# Substitutions in an antibody Fv against ThiS

The target is the bacterial thiamine biosynthesis protein ThiS.

Target sequence: MALQLTVNGEARTLDPQPDPPGLLQVVEALGHNPALVVVEHNGTIVPRRRWPDSTILNGDNLEIVTIVGGGS

Starting Fv, numbered sequentially along each chain: VH: QITLKESGPTLVKPTQTLTLTCTFSGFSLSTSIVKLSWIRQPPGKALEWLASIDYRDKKSYNPSLKSRLTVTKDTSKNQVVLTMTNMDPVDTATYYCARQDLNELKYWGQGTLVTVSS VL: DIQMTQSPSSLSTSVGDRVTITCRASQDNKGVVAWYQQKPGKAPKLLIYDIDRLESGVASRFSGSGSGTDFTFTISSLQPEDVATYFCQQHLRRRVTFGQGTKLEIK

In silico complex, binder last:
Amino acid sequence: MALQLTVNGEARTLDPQPDPPGLLQVVEALGHNPALVVVEHNGTIVPRRRWPDSTILNGDNLEIVTIVGGGS
Amino acid sequence: QITLKESGPTLVKPTQTLTLTCTFSGFSLSTSIVKLSWIRQPPGKALEWLASIDYRDKKSYNPSLKSRLTVTKDTSKNQVVLTMTNMDPVDTATYYCARQDLNELKYWGQGTLVTVSS
Amino acid sequence: DIQMTQSPSSLSTSVGDRVTITCRASQDNKGVVAWYQQKPGKAPKLLIYDIDRLESGVASRFSGSGSGTDFTFTISSLQPEDVATYFCQQHLRRRVTFGQGTKLEIK
Repeated sequence: MALQLTVNGEARTLDPQPDPPGLLQVVEALGHNPALVVVEHNGTIVPRRRWPDSTILNGDNLEIVTIVGGGS
Repeated sequence: QITLKESGPTLVKPTQTLTLTCTFSGFSLSTSIVKLSWIRQPPGKALEWLASIDYRDKKSYNPSLKSRLTVTKDTSKNQVVLTMTNMDPVDTATYYCARQDLNELKYWGQGTLVTVSS
Repeated sequence: DIQMTQSPSSLSTSVGDRVTITCRASQDNKGVVAWYQQKPGKAPKLLIYDIDRLESGVASRFSGSGSGTDFTFTISSLQPEDVATYFCQQHLRRRVTFGQGTKLEIK
């Protein structure tokens, strides 16, 4: 089973898809450190505490942004 | 200290184009993970989001007004500019610029009242 | 359509009373709900984000709750300085949407 996404404006395919296809697992499968990024899922920034309950579906759009020096 | 301030005309005539500038300090829209958003509020009425522009120059518009709105930035001047075409008396409102951190609008300018009248 | 329906539109009550304001989202918003206070002639001030998280420097008498599409803002004991208009807000599909507002007065 493959998961087809748009990530930062570019088509991406995860094959096999993560099991489960949760936000944390998808972010890791895309090669990002979850602790170092902010994720916009379909136009909403996903609060950190809600990542465990966020399921990623075929056709979803992710914008993944690295957190840099947050004011200190 | 983070500050934002709206500037532009306070009176425009119907059909004219409104151009508003938000000048900000205490952060950079080129290196911060933030957006600058424009919101308006007719006297005594609800807040209405108009447009946003982020550090990557990604733009979002209120769909009901999209054909009339343009948002741009000049990061060297710490400015964001809103242009709204074909102004009408129903567009009379206080116009705010605000910094959007993630999903929320934490820092706001004082607002500027724009009156659209013959 | 993406909407926030806020009620009541106005409320008049006494100092010390508990105040409750509600917002209903037309669709699931991932719990991205914020509440703002706006005093006359001033820009809105963020009070609560992420349903129930209190913004820094905001009094503990303000709180938020909710799940699904139904969200509640509460002032546990109304103070004179709380006279203002209150707005809920969500951010969904890159759109910022506000509720219609609740004008809070002391009788």

All structures and effects here are computed predictions, and real binding may differ.

## Trial 1

Heavy-chain R56Y/K58R and light-chain D50A alter salt-bridging residues. Heavy-chain Arg56 and Lys58 pair with target Glu63, while light-chain Asp50 pairs with target Arg49 and rests against Pro47. The set is predicted to diminish binding sharply. The variant has no reliable pose, so lost charge pairing is only a plausible explanation, and the starting Fv remains the working design.

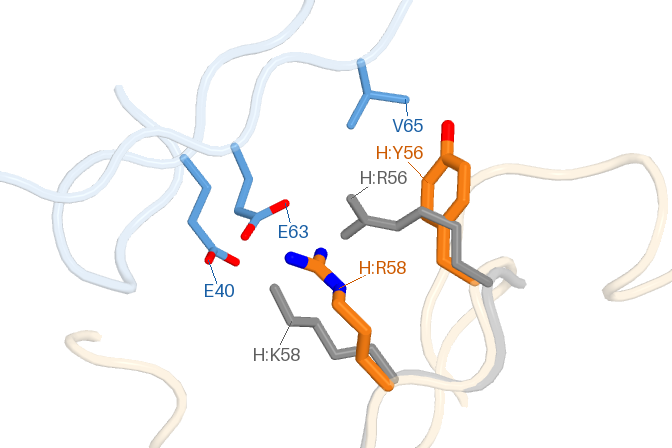
Heavy-chain R56Y/K58R overlaid on the earlier pose near target Glu40, Glu63 and Val65, with old side chains gray, new ones orange and target residues blue. These views use one predicted model apiece and draw its polar contacts as dashes; the text follows the consensus of the predictions, so the two can differ.

## Trial 2

Heavy-chain N103T accompanies light-chain D50Y/L92F. Asn103 hydrogen-bonds to the backbone of target Ile45, Asp50 meets target Pro47 and Arg49, and Leu92 grazes target Gly43 and Thr44. These substitutions are predicted to diminish binding greatly, leaving the placement uncertain. Threonine may be too short to reach the backbone as the asparagine amide does, though the new rings could also be responsible.

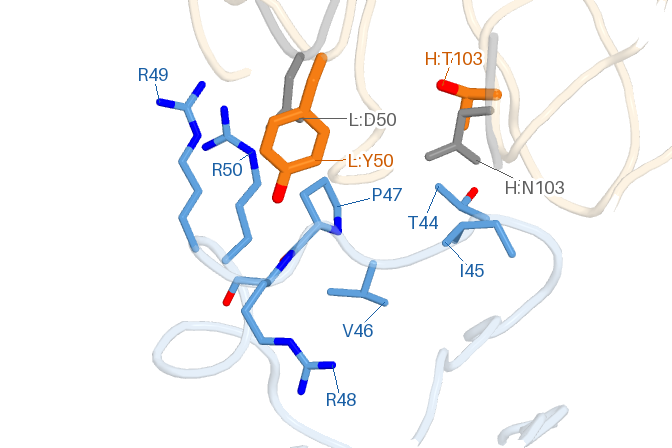
Light-chain D50Y and heavy-chain N103T overlaid on the earlier pose, beside target Thr44 through Arg50.

## Trial 3

Heavy-chain R56L/N103F and light-chain H91N replace residues that bond to target Glu63, Ile45 and Thr44, respectively. Predicted binding diminishes steeply, and no dependable complex emerges. Leucine cannot form a salt bridge, nor phenylalanine a side-chain hydrogen bond, so polar groups on the target may be left without partners.

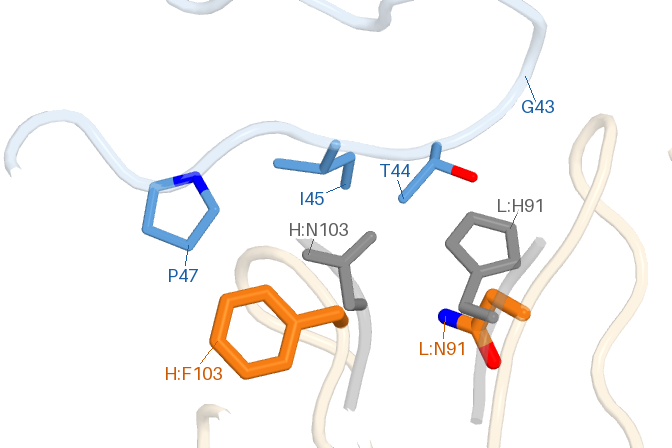
Heavy-chain N103F and light-chain H91N with target Gly43, Thr44, Ile45 and Pro47.

## Trial 4

Heavy-chain K35R joins light-chain R93K/R94Y. Lys35 only brushes target Glu40. Both light-chain arginines make backbone hydrogen bonds with target Gly43, and Arg94 also forms salt bridges with target Glu40 and Glu63. The combination is predicted to boost binding and becomes the working design.

Light-chain Tyr94 keeps the backbone bond, lies against target Asn42 and Gly43, and hydrogen-bonds to Asn61. The light-chain Lys93 backbone now bonds to target Thr44, and light-chain His91 to the target Gly43 backbone. Heavy-chain Arg35 remains marginal, and heavy-chain Lys58 loses its salt bridge. A closer fit to this target loop may outweigh the lost charge pairs, but no single substitution can be credited.

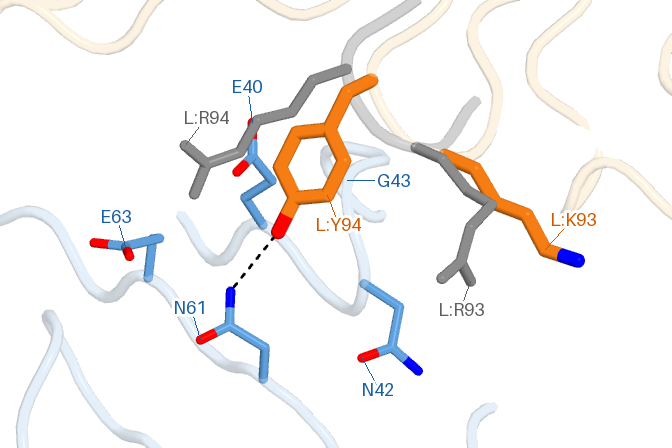
Light-chain R93K/R94Y with target Glu40, Asn42, Gly43, Asn61 and Glu63.

## Trial 5

Heavy-chain I33G/N103T comes with light-chain V32L. Ile33 contacts target Val65, Asn103 holds target Ile45, and Val32 sits against target Thr44 and Pro47. Together they are predicted to diminish binding severely. Without a trustworthy pose, I can only suspect that glycine and threonine give up contacts while leucine crowds the loop.

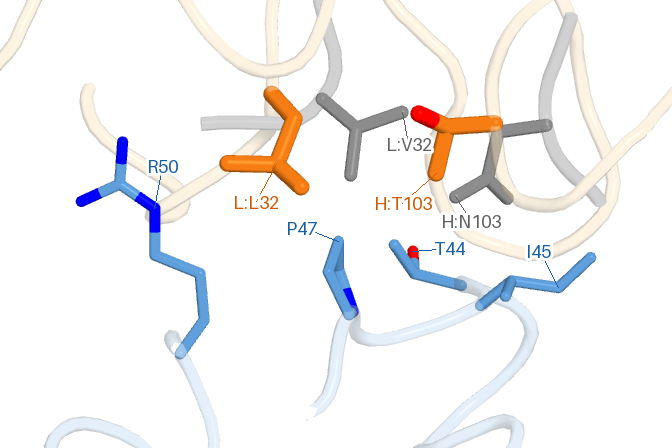
Light-chain V32L and heavy-chain N103T with target Thr44, Ile45 and Pro47.

## Trial 6

Heavy-chain Y55W is paired with light-chain I51A/Y94R. Tyr55 leans on target Val65, Ile51 skims target Arg49 and Arg50, and Tyr94 engages target Asn42, Gly43 and Asn61. Binding is predicted to stay about level, so the working design is retained.

Trp55 still meets target Val65. Light-chain Arg94 and heavy-chain Lys58 regain their salt bridges and backbone bonds to target Arg50 appear, but light-chain His91 and Lys93 lose their hydrogen bonds to the loop. The gains and losses may simply cancel.

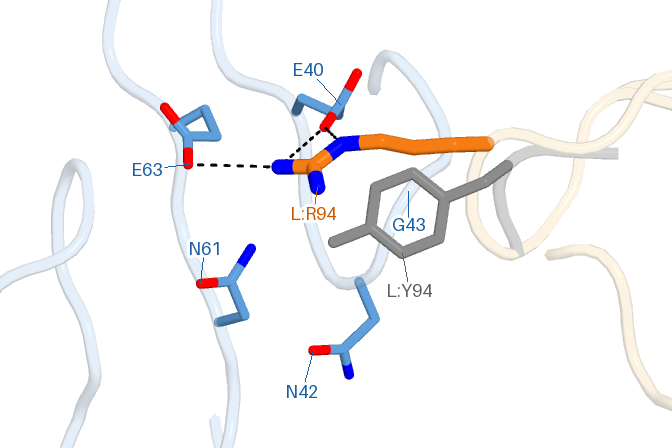
Light-chain Y94R with target Glu40, Asn42, Gly43, Asn61 and Glu63.

## Trial 7

Heavy-chain I33T/Y55G changes both residues lying on target Val65, and light-chain G31R replaces a glycine at the edge of target Arg50. The result is diminished predicted binding.

Thr33 touches target Val38 and Val65, and Arg31 hydrogen-bonds to target His41, but Gly55 makes no lasting contact. Light-chain His91 and Lys93 again lose their loop bonds. Those losses and thinner hydrophobic cover probably outweigh a new salt bridge from heavy-chain Lys58 to target Glu40.

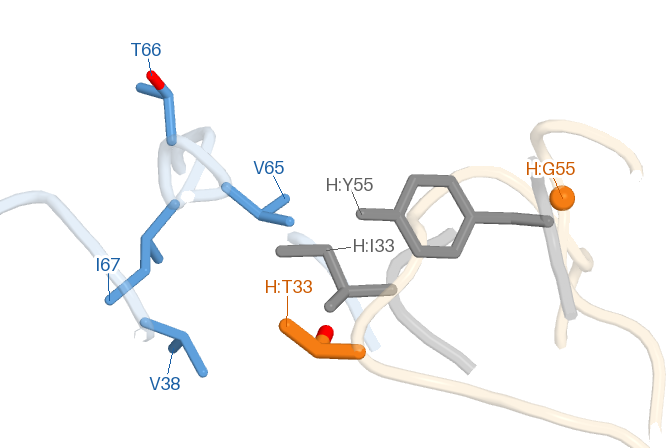
Heavy-chain I33T/Y55G with target Val38, Val65, Thr66 and Ile67.

## Trial 8

Next are heavy-chain L102W and light-chain R53Q/Y94H. Leu102 covers target Val38 and Ile45, Arg53 sits near the like-charged target Arg49, and Tyr94 reaches target Asn42, Gly43 and Asn61. The trio is predicted to diminish binding strongly.

Trp102 keeps the same partners, and Gln53 stays against target Arg49 without the repulsion. His94, however, retains only target Gly43, and the loop bonds from light-chain His91 and Lys93 disappear. A looser hold on the loop, without the compensating salt bridges of trial 6, may explain the drop.

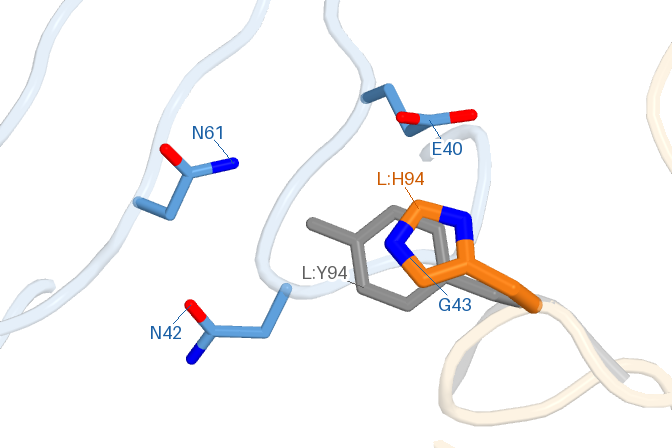
Light-chain Y94H with target Glu40, Asn42, Gly43 and Asn61.

## Trial 9

In heavy-chain D101N/L102G with light-chain G31A, only Leu102 starts with substantial contacts, on target Val38 and Ile45. The substitutions are predicted to diminish binding. Gly102 scarcely reaches target Ile45, Asn101 grazes target Ser72, and Ala31 finds no stable partner. Several light-chain contacts with target Thr44 also go. Removing the leucine side chain probably leaves the hydrophobic patch poorly covered.

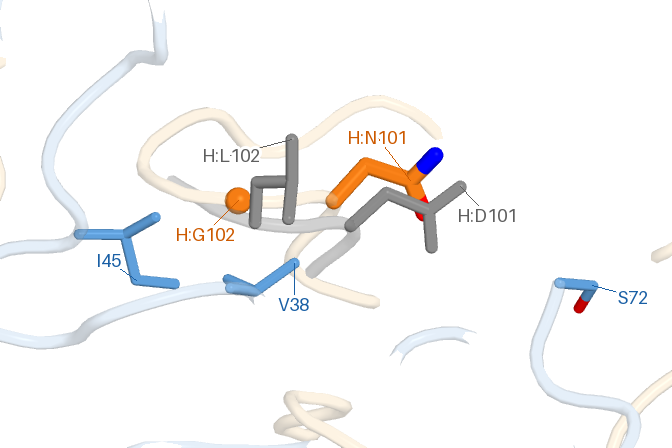
Heavy-chain D101N/L102G with target Val38, Ile45 and Ser72.

## Trial 10

Heavy-chain S60Y/L102R is combined with light-chain I51E. Ser60 has no regular partner, Leu102 covers target Val38 and Ile45, and Ile51 just reaches target Arg49 and Arg50. This set is predicted to boost binding, and all of it passes into the working design.

Glu51 forms salt bridges with both target arginines, while light-chain Asp50 gives up its bonds to target Arg49. The light-chain Gly31 backbone gains a bond to target Arg50. Arg102 lies against target Ile45, and Tyr60 makes no steady contact. Charge complementarity with the basic helix is the likeliest reason, although it is not tested alone.

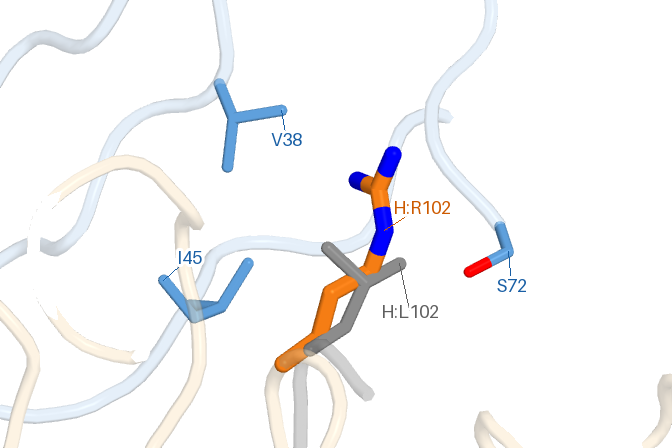
Heavy-chain L102R with target Val38, Ile45 and Ser72.

## Trial 11

Heavy-chain R35Y/R102F and light-chain V32W introduce aromatic rings. Arg35 by now forms a salt bridge with target Glu40, Arg102 contacts target Ile45, and Val32 abuts target Thr44 and Pro47. Binding is predicted to diminish drastically, with no credible docked arrangement. Tyrosine forfeits the charge pair, and tryptophan may be too large for the valine's space.

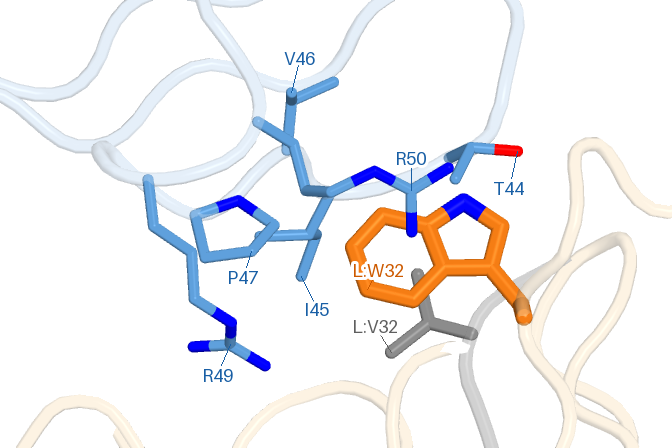
Light-chain V32W with target Thr44 through Pro47, Arg49 and Arg50.

## Trial 12

Light-chain G31D/V32D/D50E alters a glycine whose backbone bonds to target Arg50, a valine on target Thr44 and Pro47, and an aspartate also on Pro47. These changes are predicted to diminish binding greatly, and the pose is unresolved. Despite the nearby target arginines, burying a carboxylate in place of valine would probably carry a large desolvation cost.

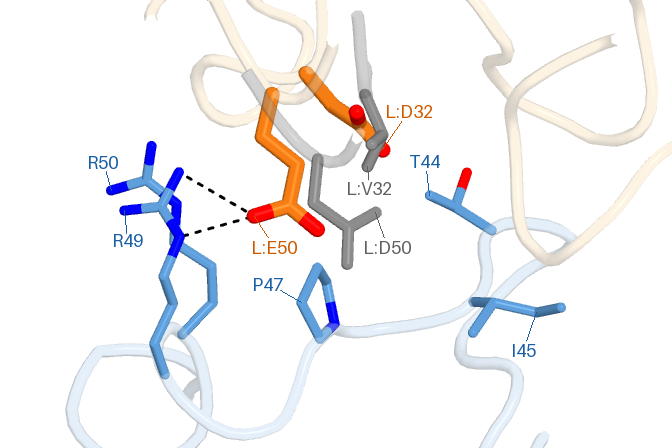
Light-chain V32D/D50E with target Thr44, Pro47, Arg49 and Arg50.

## Trial 13

Heavy-chain S32A/I33F accompanies light-chain D52L. Ser32 has no consistent contact, Ile33 rests on target Val65, and Asp52 forms a salt bridge with target Arg49. The substitutions are predicted to boost binding, making this the working design.

Phe33 spreads across target Val38, Glu40, Ile45, Glu63 and Val65, and Ala32 also meets target Val65. Leu52 lies along target Arg49, to which the light-chain Asp50 backbone bonds again. Broader nonpolar packing on the target's strands plausibly more than pays for the lost salt bridge, though the individual contributions cannot be separated.

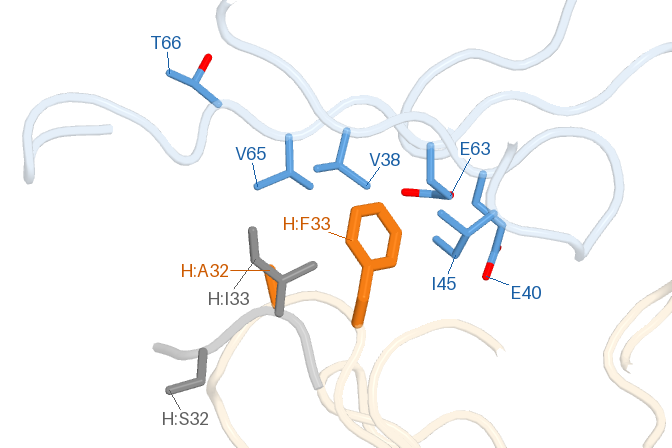
Heavy-chain S32A/I33F with target Val38, Glu40, Ile45, Glu63 and Val65.

## Trial 14

Heavy-chain Y55W/R102Y comes with light-chain V32P. Tyr55 now only skims target Glu63 and Val65, Arg102 covers target Val38 and Ile45, and Val32 meets target Thr44 and Pro47. Predicted binding diminishes sharply.

Trp55 stays peripheral, Tyr102 keeps only target Ile45, and Pro32 retains the valine's partners. Light-chain Asp50 regains its salt bridge, but light-chain His91 loses target Gly43 and Thr44. Proline may disturb the neighboring binder loops, although the contacts hardly explain so large a drop.

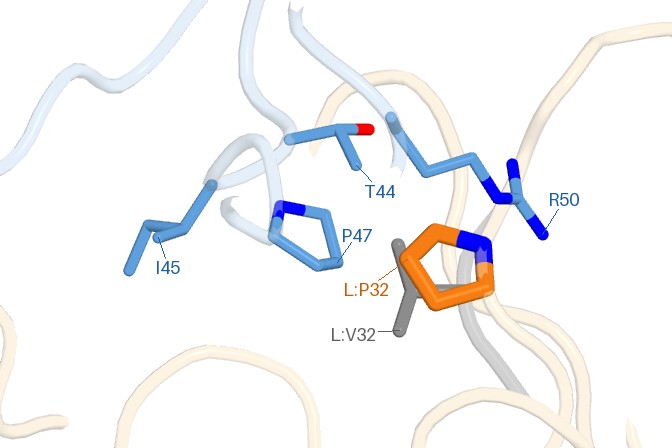
Light-chain V32P with target Thr44, Ile45, Pro47 and Arg50.

## Trial 15

Heavy-chain N103L and light-chain G31Y/Y94H replace residues hydrogen-bonded to target Ile45, Arg50 and Gly43, respectively. The set is predicted to diminish binding severely, and the Fv cannot be placed with confidence. Leucine is close to asparagine in shape but lacks its amide, suggesting that the hydrogen bond matters, though either light-chain substitution could contribute.

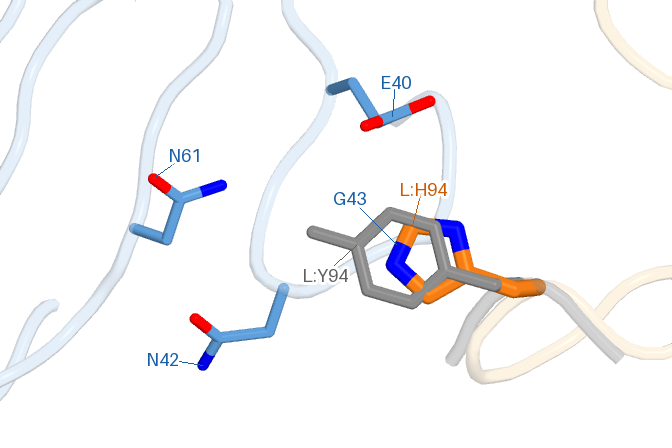
Light-chain Y94H beside target Glu40, Asn42, Gly43 and Asn61.

## Trial 16

Heavy-chain F33Y/R56K is joined by light-chain L92Y. Phe33 spans the target's strands, Arg56 pairs with target Glu40 and Glu63, and Leu92 brushes target Gly43 and Thr44. The combination is predicted to diminish binding.

Tyr33 keeps most of the packing and hydrogen-bonds to the backbones of target Val38 and Glu63. Lys56 pairs only with target Glu63, and Tyr92 remains marginal. The new bonds may not repay burying a hydroxyl and losing arginine's reach across both carboxylates.

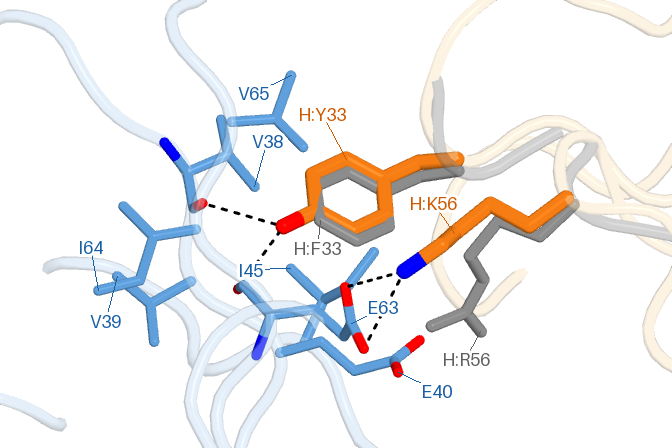
Heavy-chain F33Y/R56K with target Val38, Glu40, Ile45, Glu63 and Val65.

## Trial 17

Heavy-chain F33V/R102L and light-chain Y94R replace the ring on the target's strands, the arginine over target Val38 and Ile45, and the tyrosine against target Asn42 and Gly43. Binding is predicted to diminish steeply.

Val33 reaches only target Val38 and Val65, and heavy-chain Ala32 loses its contact. Leu102 keeps the same partners. Arg94 trades target Asn42 for a salt bridge with Glu40, while light-chain His91 loses its bond to target Gly43. Reduced coverage of both strands and loop is the probable cause.

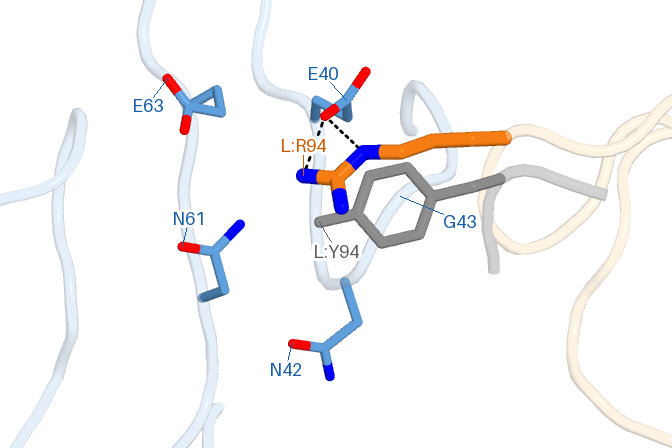
Light-chain Y94R beside target Glu40, Asn42, Gly43, Asn61 and Glu63.

## What ThiS wants from a binder

The best design comes from trial 13 and is predicted to bind far better than the start, with a confidently modelled interface. It carries heavy-chain S32A/I33F/K35R/S60Y/L102R and light-chain I51E/D52L/R93K/R94Y.

Final sequence: VH: QITLKESGPTLVKPTQTLTLTCTFSGFSLSTAFVRLSWIRQPPGKALEWLASIDYRDKKYYNPSLKSRLTVTKDTSKNQVVLTMTNMDPVDTATYYCARQDRNELKYWGQGTLVTVSS VL: DIQMTQSPSSLSTSVGDRVTITCRASQDNKGVVAWYQQKPGKAPKLLIYDELRLESGVASRFSGSGSGTDFTFTISSLQPEDVATYFCQQHLKYRVTFGQGTKLEIK

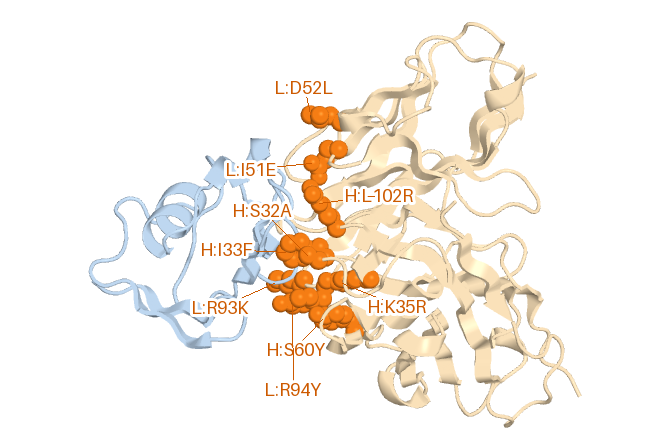
The final complex, with the target pale blue, the binder pale orange and side chains that differ from the start as orange spheres.

Because substitutions always come in groups, preferences at individual positions are inferences. Over target Val38, Ile45 and Val65, the predictions favor broad packing from heavy-chain Phe33, supported by Ala32 and the long side chain of Arg102. Beside that patch, they favor heavy-chain Arg35 at target Glu40, and heavy-chain Arg56 across target Glu40 and Glu63.

Along the target loop from Asn42 to Pro47, they favor backbone hydrogen bonding and a close fit, supplied by the amide of heavy-chain Asn103 and by light-chain Val32, Asp50, His91, Lys93 and Tyr94. At target Arg49 and Arg50, they favor an acidic light-chain Glu51, with Leu52 alongside and Gly31 offering its backbone.

The predictions argue against shrinking heavy-chain residue 33, putting glycine or an aromatic ring at heavy-chain 102, or using histidine at light-chain 94. Every set that replaces heavy-chain Arg56 or Asn103, or light-chain Val32 or Asp50, is predicted to diminish binding, so those residues are best preserved.